# Minibinder variants against a bacterial sulfotransferase domain-containing protein

Target, a bacterial sulfotransferase domain-containing protein: MFFPNNQLFIHIPKTGGTSLEFAICSKYFYEKNDQEESEKAYREFIAQNGFKNLDRKKIEEMSYERFTINGHYRNLKKGQGGHPHSFISDYAEFLDINDYEKFVVLRNPFDQVVSLYNQIRKQVEISSLDDFILCNDKHNIEKYRHYIDQYAFTHIDGVLSVDKVFVFDRYHEAQDYVENIFDIQIDRSLRLWKTEYTEETISESSKIYFEDMYSQSIELYSQFI

Starting minibinder: SDDEEDLKELKEALSLLSSVSVSELSNETAIKILKVLIKNLDRMKAKELRDILERFKARKGRNPEVSFLVAFAYYAFFDNF

Predicted structure:
């Protein structure tokens, strides 16, 4: 998500980012009480950013998101990499990222992939954790592989392209940063996405595969723990 | 524990939603229920949550906070993988 105070949050899935976004979006919502002004700003944004040919029905379906600042920007730029879990390189296609202070929360890549598996299997049938890691159930699993690569979220052409790197192990440091830079108080008792871990264990062969495939993400995480 | 209290609040919210039309809820009660749903997204099934959020979306009297919480719940559950 990108914000009016020139902050850009690189939201790697399953790293506690949803709780941070909720706190920040709540602030910007409470500062904007005028629905008519918010709707005018939304229409001006569309006119300026080239969504002029969007299906009218899709724009009307997006109307509930017009009250969130990032909901407006994200949905309007979705085809240009404005997805919630966009890489820094995706944001660079439609933002001047040098105008933004960019921050991210990393997580142990093994903990992150287990948490992602538990999330996705609520909506998609996946035979096992090992099958998810190895991508053996190819039908709908391949598209989720992009969410695992924390190195790709944070690098442009092999160069680390974010300004503030936090780790999930010290999540309170990310909360402290957000509280300070957005001038808010986070309800730290509010934990979104309390993922129940499966009792499944990662097989040795799956672990070897994962370490080989995501070695750069493992190395990146180890630099900041 | 916080998990037991969160689950208790979810059961109470779902029970109320099964017995009362969303259009009859006060804005204060709608906001409270939506916050309880957001706290419990990990316990929700996709169809159940979508059906509830569509009921709040169709509600007359556009309260900005209700609209924000509905939009955020959609974002958090369906877009935030």
């Amino acid at each position: 998500m990108f914000f009016p105070n020139n902050q850009l949050f690189i939201h790697i899935p399953k790293t506690g980012g949803t709780s941070l976004e909720f706190a920040i979006c709540s602030k910007y919502f409470y500062e904007k009480n005028d629905q008519e002004e918010s709707e005018k700003a939304y229409r001006e944004f569309i006119a300026q950013n080239g969504f002029k040919n969007l299906d009218r029905k899709k724009i009307e379906e997006m109307s509930y998101e017009r009250f969130t600042i990032n909901g407006h920007y994200r949905n309007l730029k979705k085809g240009q990499g404005g997805h919630p879990h966009s890489f820094i390189s995706d944001y660079a296609e439609f933002l001047d990222i040098n105008d933004y202070e960019k921050f991210v929360v990393l997580r142990n890549p093994f903990d992150q992939v287990v948490s992602l598996y538990n999330q996705i299997r609520k909506q998609v049938e996946i035979s096992s954790l090992d099958d998810f890691i190895l991508c053996n159930d190819k039908h709908n699993i391949e598209k989720y592989r992009h969410y695992i690569d924390q190195y790709a979220f944070t690098h442009i052409d092999g160069v680390l392209s974010v300004d503030k790197v936090f780790v999930f192990d010290r999540y309170h440091e990310a909360q402290d940063y957000v509280e300070n830079i957005f001038d808010i108080q986070i309800d730290r008792s509010l934990r979104l996405w309390k993922t129940e871990y499966t009792e499944e264990t990662i097989s040795e062969s799956s672990k070897i595969y994962f370490e080989d495939m995501y070695s750069q993400s493992i190395e990146l995480y180890s630099q900041f723990i | 524990s916080d998990d037991e209290e969160d689950l208790k609040e979810l059961k109470e919210a779902l029970s109320l939603l099964s017995s009362v039309s969303v259009s009859e809820l006060s804005n204060e009660t709608a906001i409270k229920i939506l916050k309880v749903l957001i706290k419990n997204l990990d316990r929700m099934k996709a169809k159940e949550l979508r059906d509830i959020l569509e009921r709040f979306k169709a509600r007359k009297g556009r309260n900005p906070e209700v609209s924000f919480l509905v939009a955020f719940a959609y974002y958090a559950f369906f877009d935030n993988f």

All structures and binding outcomes here come from computed models of the complex, not from measurements.

## Helix 4 and the binder's loops

The predicted outcome of the first step, K39I/Y75F, is no real change in binding, so the starting design remains the parent sequence. Binder residue 39 touches target Leu190 either way. The pose shifts, and Phe75 rests against target Asn70 and Tyr73, giving up the tyrosine's contacts with target Met1, Glu21 and Pro84, including a hydrogen bond to Glu21.

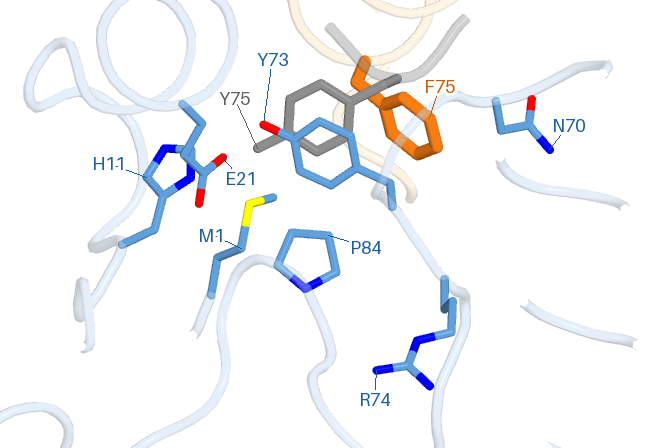
Y75F, with the old side chain gray, the new one orange and target residues, including Glu21, Asn70 and Tyr73, blue. In every panel, a dashed line is a polar contact in that particular model; only those that persist from model to model count as bonds in the text.

In terms of modelled binding, D42S/R62L is neither a gain nor a loss, and is not kept. Binder Asp42 lies against target Trp193 and Lys194, which the smaller serine only grazes in a shifted pose. Binder Arg62 has little to lose, merely brushing target Gln35, and leucine makes no lasting contact.

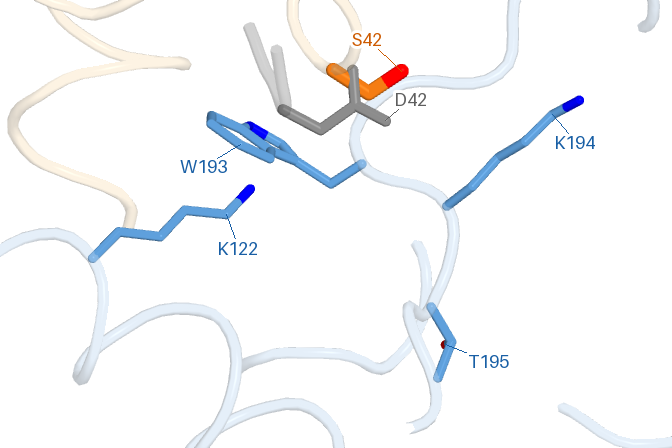
D42S beside target Lys122, Trp193 and Lys194.

It would seem that D42G/P64R leaves predicted affinity higher, and this variant becomes the parent sequence. Unlike the proline, binder Arg64 reaches target Phe29, Gln35 and Tyr64. Gly42 makes little contact, but nearby binder Met44 and Ala46 gain backbone hydrogen bonds to target Gln123. Arginine's reach, glycine's flexibility or both could be responsible.

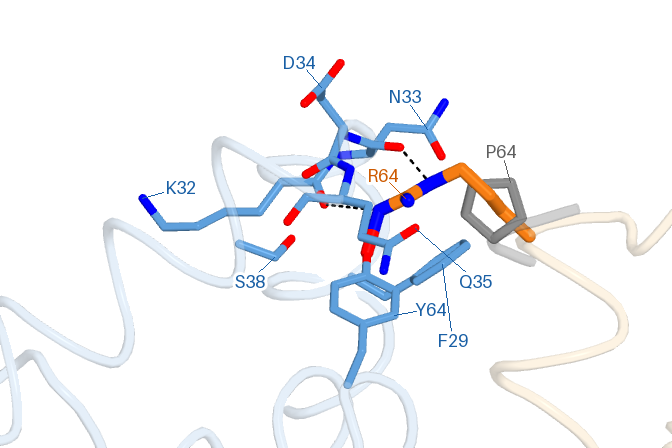
P64R among target Phe29, Gln35 and Tyr64.

Versus the parent sequence, the Y75W variant is predicted to be a far weaker binder, and is dropped. Binder Tyr75 fits among target Met1, Glu21, Ile69 and Pro84. Tryptophan may be too bulky there, although the variant gives no reliable pose in which to check.

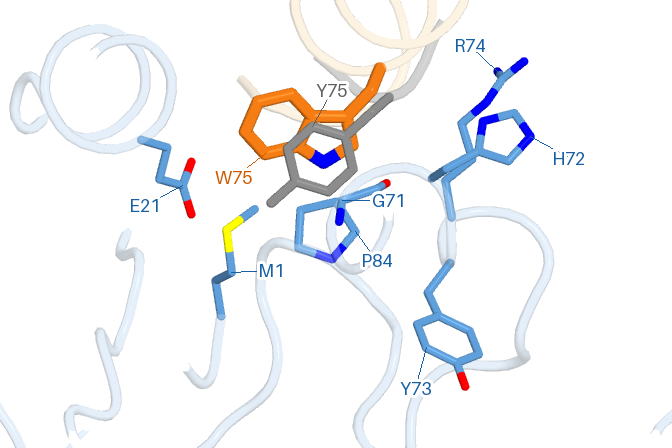
Y75W near target Met1, Glu21 and Pro84.

## Helices 2 and 4

With I31V/I38L introduced, computed affinity rises sharply, and both replacements join the parent sequence. Binder Leu38 keeps the isoleucine's contact with target Phe22 and adds a main-chain hydrogen bond to target Trp193, while binder Lys39 and Gly42 bond to the backbone of target Lys194. Removing isoleucine's branch near the backbone may let the chains pair. Residue 31 has no steady target contact in either form, but its contribution cannot be excluded.

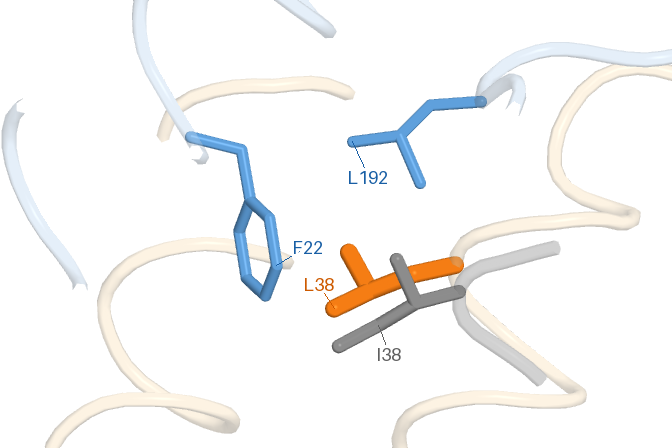
I38L beside target Phe22 and Leu192.

The predicted outcome of F68Y/F77D is a large loss of binding, and the pair is discarded. Binder Phe68 nestles among target Phe22, Cys25, Ser26 and Tyr30, and binder Phe77 covers target Trp193. A hydroxyl or a charge could be costly on these largely nonpolar surfaces, but the variant cannot be placed with confidence.

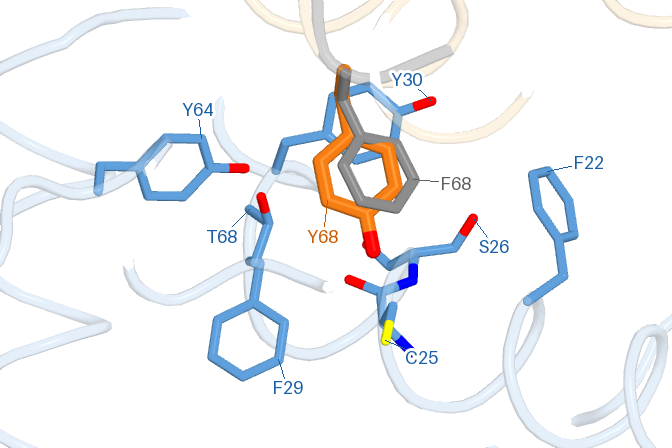
F68Y, laid onto the earlier design's pose, near target Phe22, Cys25 and Tyr30.

In terms of modelled binding, K39I/F68V is a major setback, so the parent sequence stands. Binder Ile39 preserves the lysine's contacts with target Leu190 and Lys194. Val68, however, trades the ring's whole site for target Phe29 alone, making it the likelier cause.

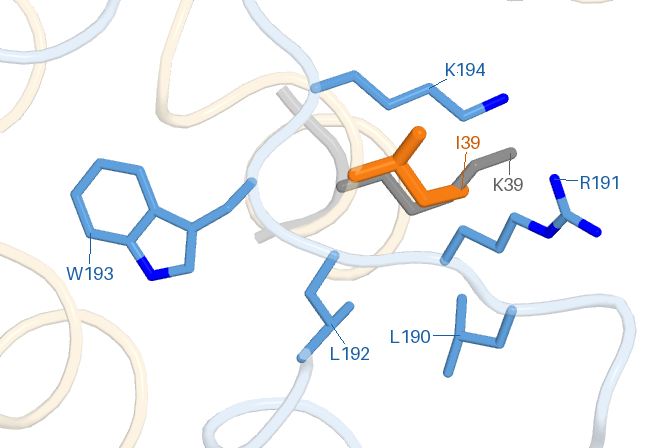
K39I alongside target Leu190, Trp193 and Lys194.

## Helix 3

It would seem that K57E leaves computed affinity higher, and the replacement is carried forward. Binder Lys57 has no steady partner, whereas Glu57 forms a salt bridge with target Arg56, suggesting that this spot rewards a negative charge. The pose also shifts, pairing binder Arg50 with target Glu60 and binder Arg43 with the backbone of target Thr195.

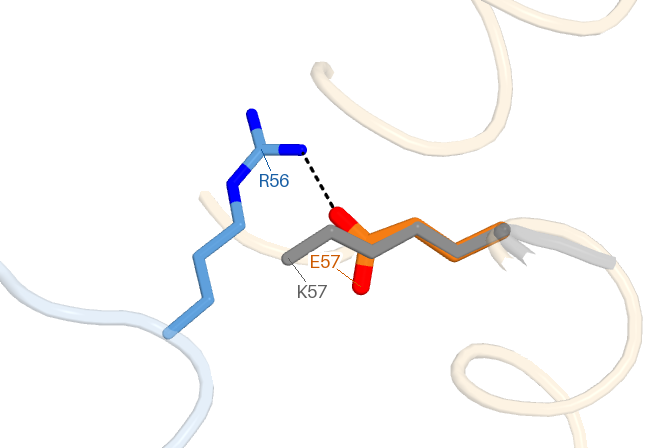
K57E and target Arg56, with the old binder laid onto the new pose.

## The aromatic face of helix 4

Versus the parent sequence, the L38M/Y75L variant is expected to bind far more weakly, and is set aside. Binder Met38 still touches target Phe22 and Leu192 but lacks the backbone bond to Trp193. In a shifted pose, Leu75 meets only target Tyr73, abandoning the tyrosine's site among target Met1, Glu21, Ile46, Phe51 and Pro84. Either loss could matter.

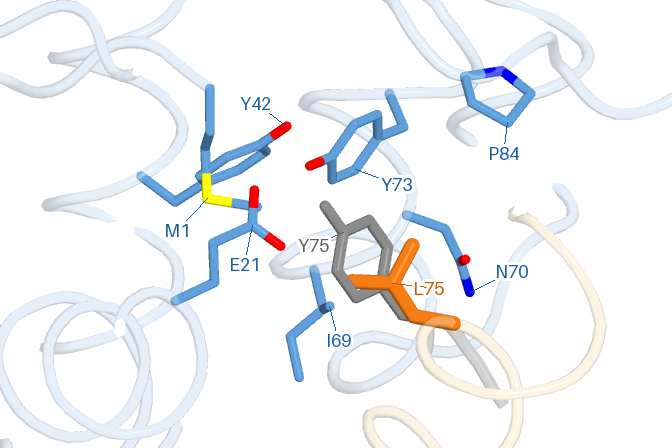
Y75L near target Met1, Glu21, Tyr73 and Pro84.

With F68V introduced alone, predicted affinity falls steeply, so Phe68 stays. Its ring spans target Phe22, Cys25, Ser26, Tyr30 and Tyr42, of which valine reaches only Tyr30. Valine is also hydrophobic, so the site appears to need size and shape as well.

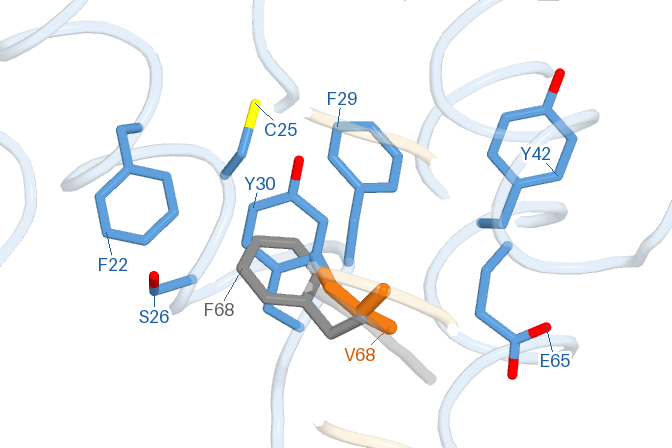
F68V among target Phe22, Cys25, Tyr30 and Tyr42.

## The loops, helix 3 and the C-terminal region

The computed outcome of L41P/N80D is a large loss of binding, and neither replacement is kept. Binder Pro41 still touches target Trp193, but the pose moves and binder Leu38 leaves target Phe22 and Leu192. Binder Asn80 hydrogen-bonds to target His11, Glu21 and His85; aspartate retains only His85. Proline may strain the loop, and a carboxylate may be unwelcome beside Glu21.

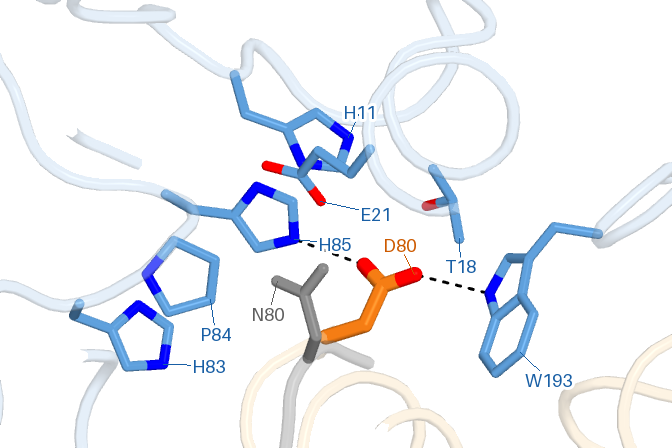
N80D near target His11, Glu21 and His85.

In terms of predicted binding, N40Q/R43Q falls behind the parent sequence, which is retained. Binder Arg43 lies along target Lys194, Thr195 and Glu196, and the shorter glutamine exchanges this for a hydrogen bond to target Lys122, perhaps a poor trade. Binder residue 40 loses only a glancing contact with Lys194.

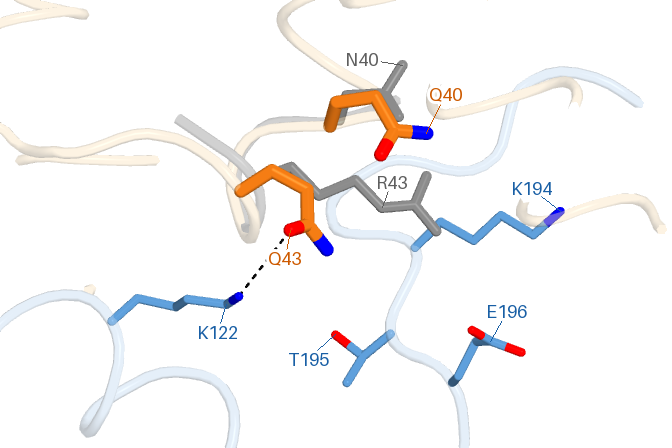
R43Q and N40Q beside target Lys122, Lys194, Thr195 and Glu196.

It would seem that R50K/G61E leaves modelled affinity about where it was, so the parent sequence is unchanged. Binder Lys50 loses the arginine's contact with target Ile59 and its salt bridge to Glu60, while binder residue 61 has no steady partner before or after. That bridge may therefore be dispensable.

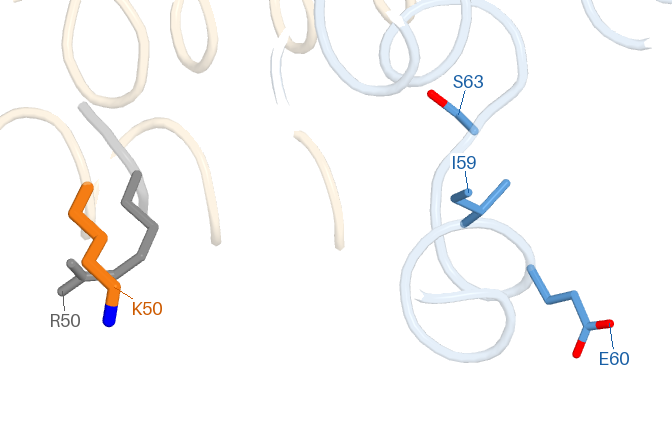
R50K near target Ile59, Glu60 and Ser63.

Versus the parent sequence, the A46F/F81M variant is predicted to be the weaker binder, and is passed over. Binder Phe46 keeps the alanine's contacts with target Phe67 and Gln123. Met81 stays on target Trp193 but exchanges target His85, Gln119 and Gln123 for Tyr64, Thr68 and Tyr147, possibly anchoring the tail less well than a ring.

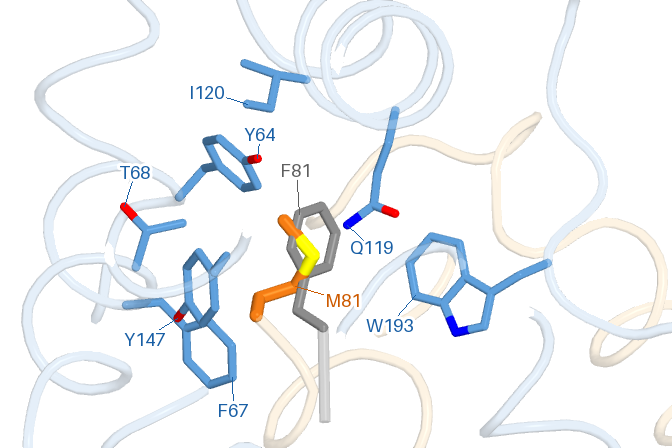
F81M among target Tyr64, Gln119, Tyr147 and Trp193.

With A46T/D79K introduced, computed affinity falls, and the pair is dropped. Yet binder Thr46 adds a hydrogen bond to target Gln123, and Lys79 swaps the aspartate's backbone bond to target His83 for a hydrogen bond to target Thr18 and a salt bridge with Glu21. Other contacts come and go, and they do not readily explain the decline.

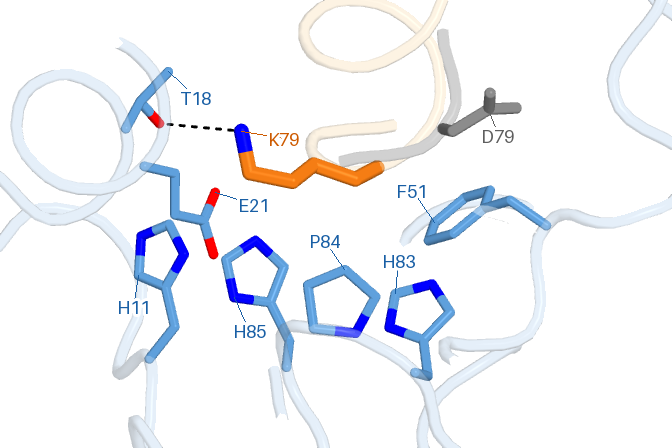
D79K near target Thr18, Glu21, Phe51 and His83.

The predicted outcome of Y75L/F81I is a large loss of binding, leaving the parent sequence in place. Binder Leu75 keeps target Ile46 and Phe51 but loses Met1, Pro84 and the bond to Glu21. Binder Ile81 touches target Phe67 and Trp193 but no longer His85, Gln119 or Gln123. Both smaller side chains may underfill their sites.

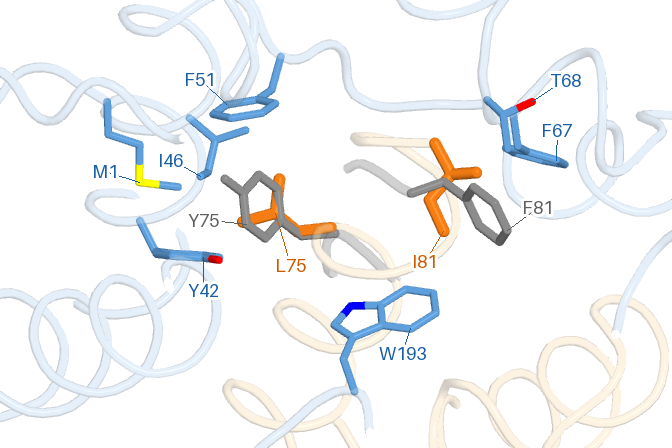
F81I and Y75L among target Ile46, Phe51, Phe67 and Trp193.

## The whole interface

The best design carries I31V/I38L/D42G/K57E/P64R and is predicted to bind far better than the start.

Its sequence: SDDEEDLKELKEALSLLSSVSVSELSNETAVKILKVLLKNLGRMKAKELRDILERFEARKGRNREVSFLVAFAYYAFFDNF

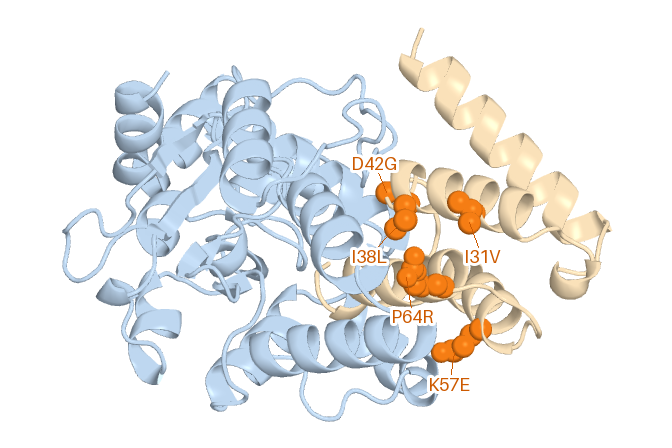
The final complex, with the target pale blue, the binder pale orange and side chains that differ from the start as orange spheres.

The predictions favor an aromatic face on binder helix 4: Phe68 against target Phe22, Cys25 and Tyr30, and Tyr75 against target Met1, Phe51 and Pro84. Avoid valine at 68 and tryptophan at 75, each costly alone. In paired replacements, position 75 appears to tolerate phenylalanine, whereas both leucine variants fare badly. Binder Phe72 and Phe77 extend this face to target Leu192 and Trp193, though neither is tested singly.

Around that core, the models favor backbone pairing with target Trp193 and Lys194, seen with binder Leu38 and Gly42, and an acidic residue 57 facing target Arg56. On the less direct evidence of paired replacements, they also favor long arginines at binder positions 43 and 64, a neutral amide at 80 beside target Glu21 and His85, and a ring at 81. Extra polar contacts alone do not ensure better predicted binding, so preserve the aromatic packing and backbone pairing first.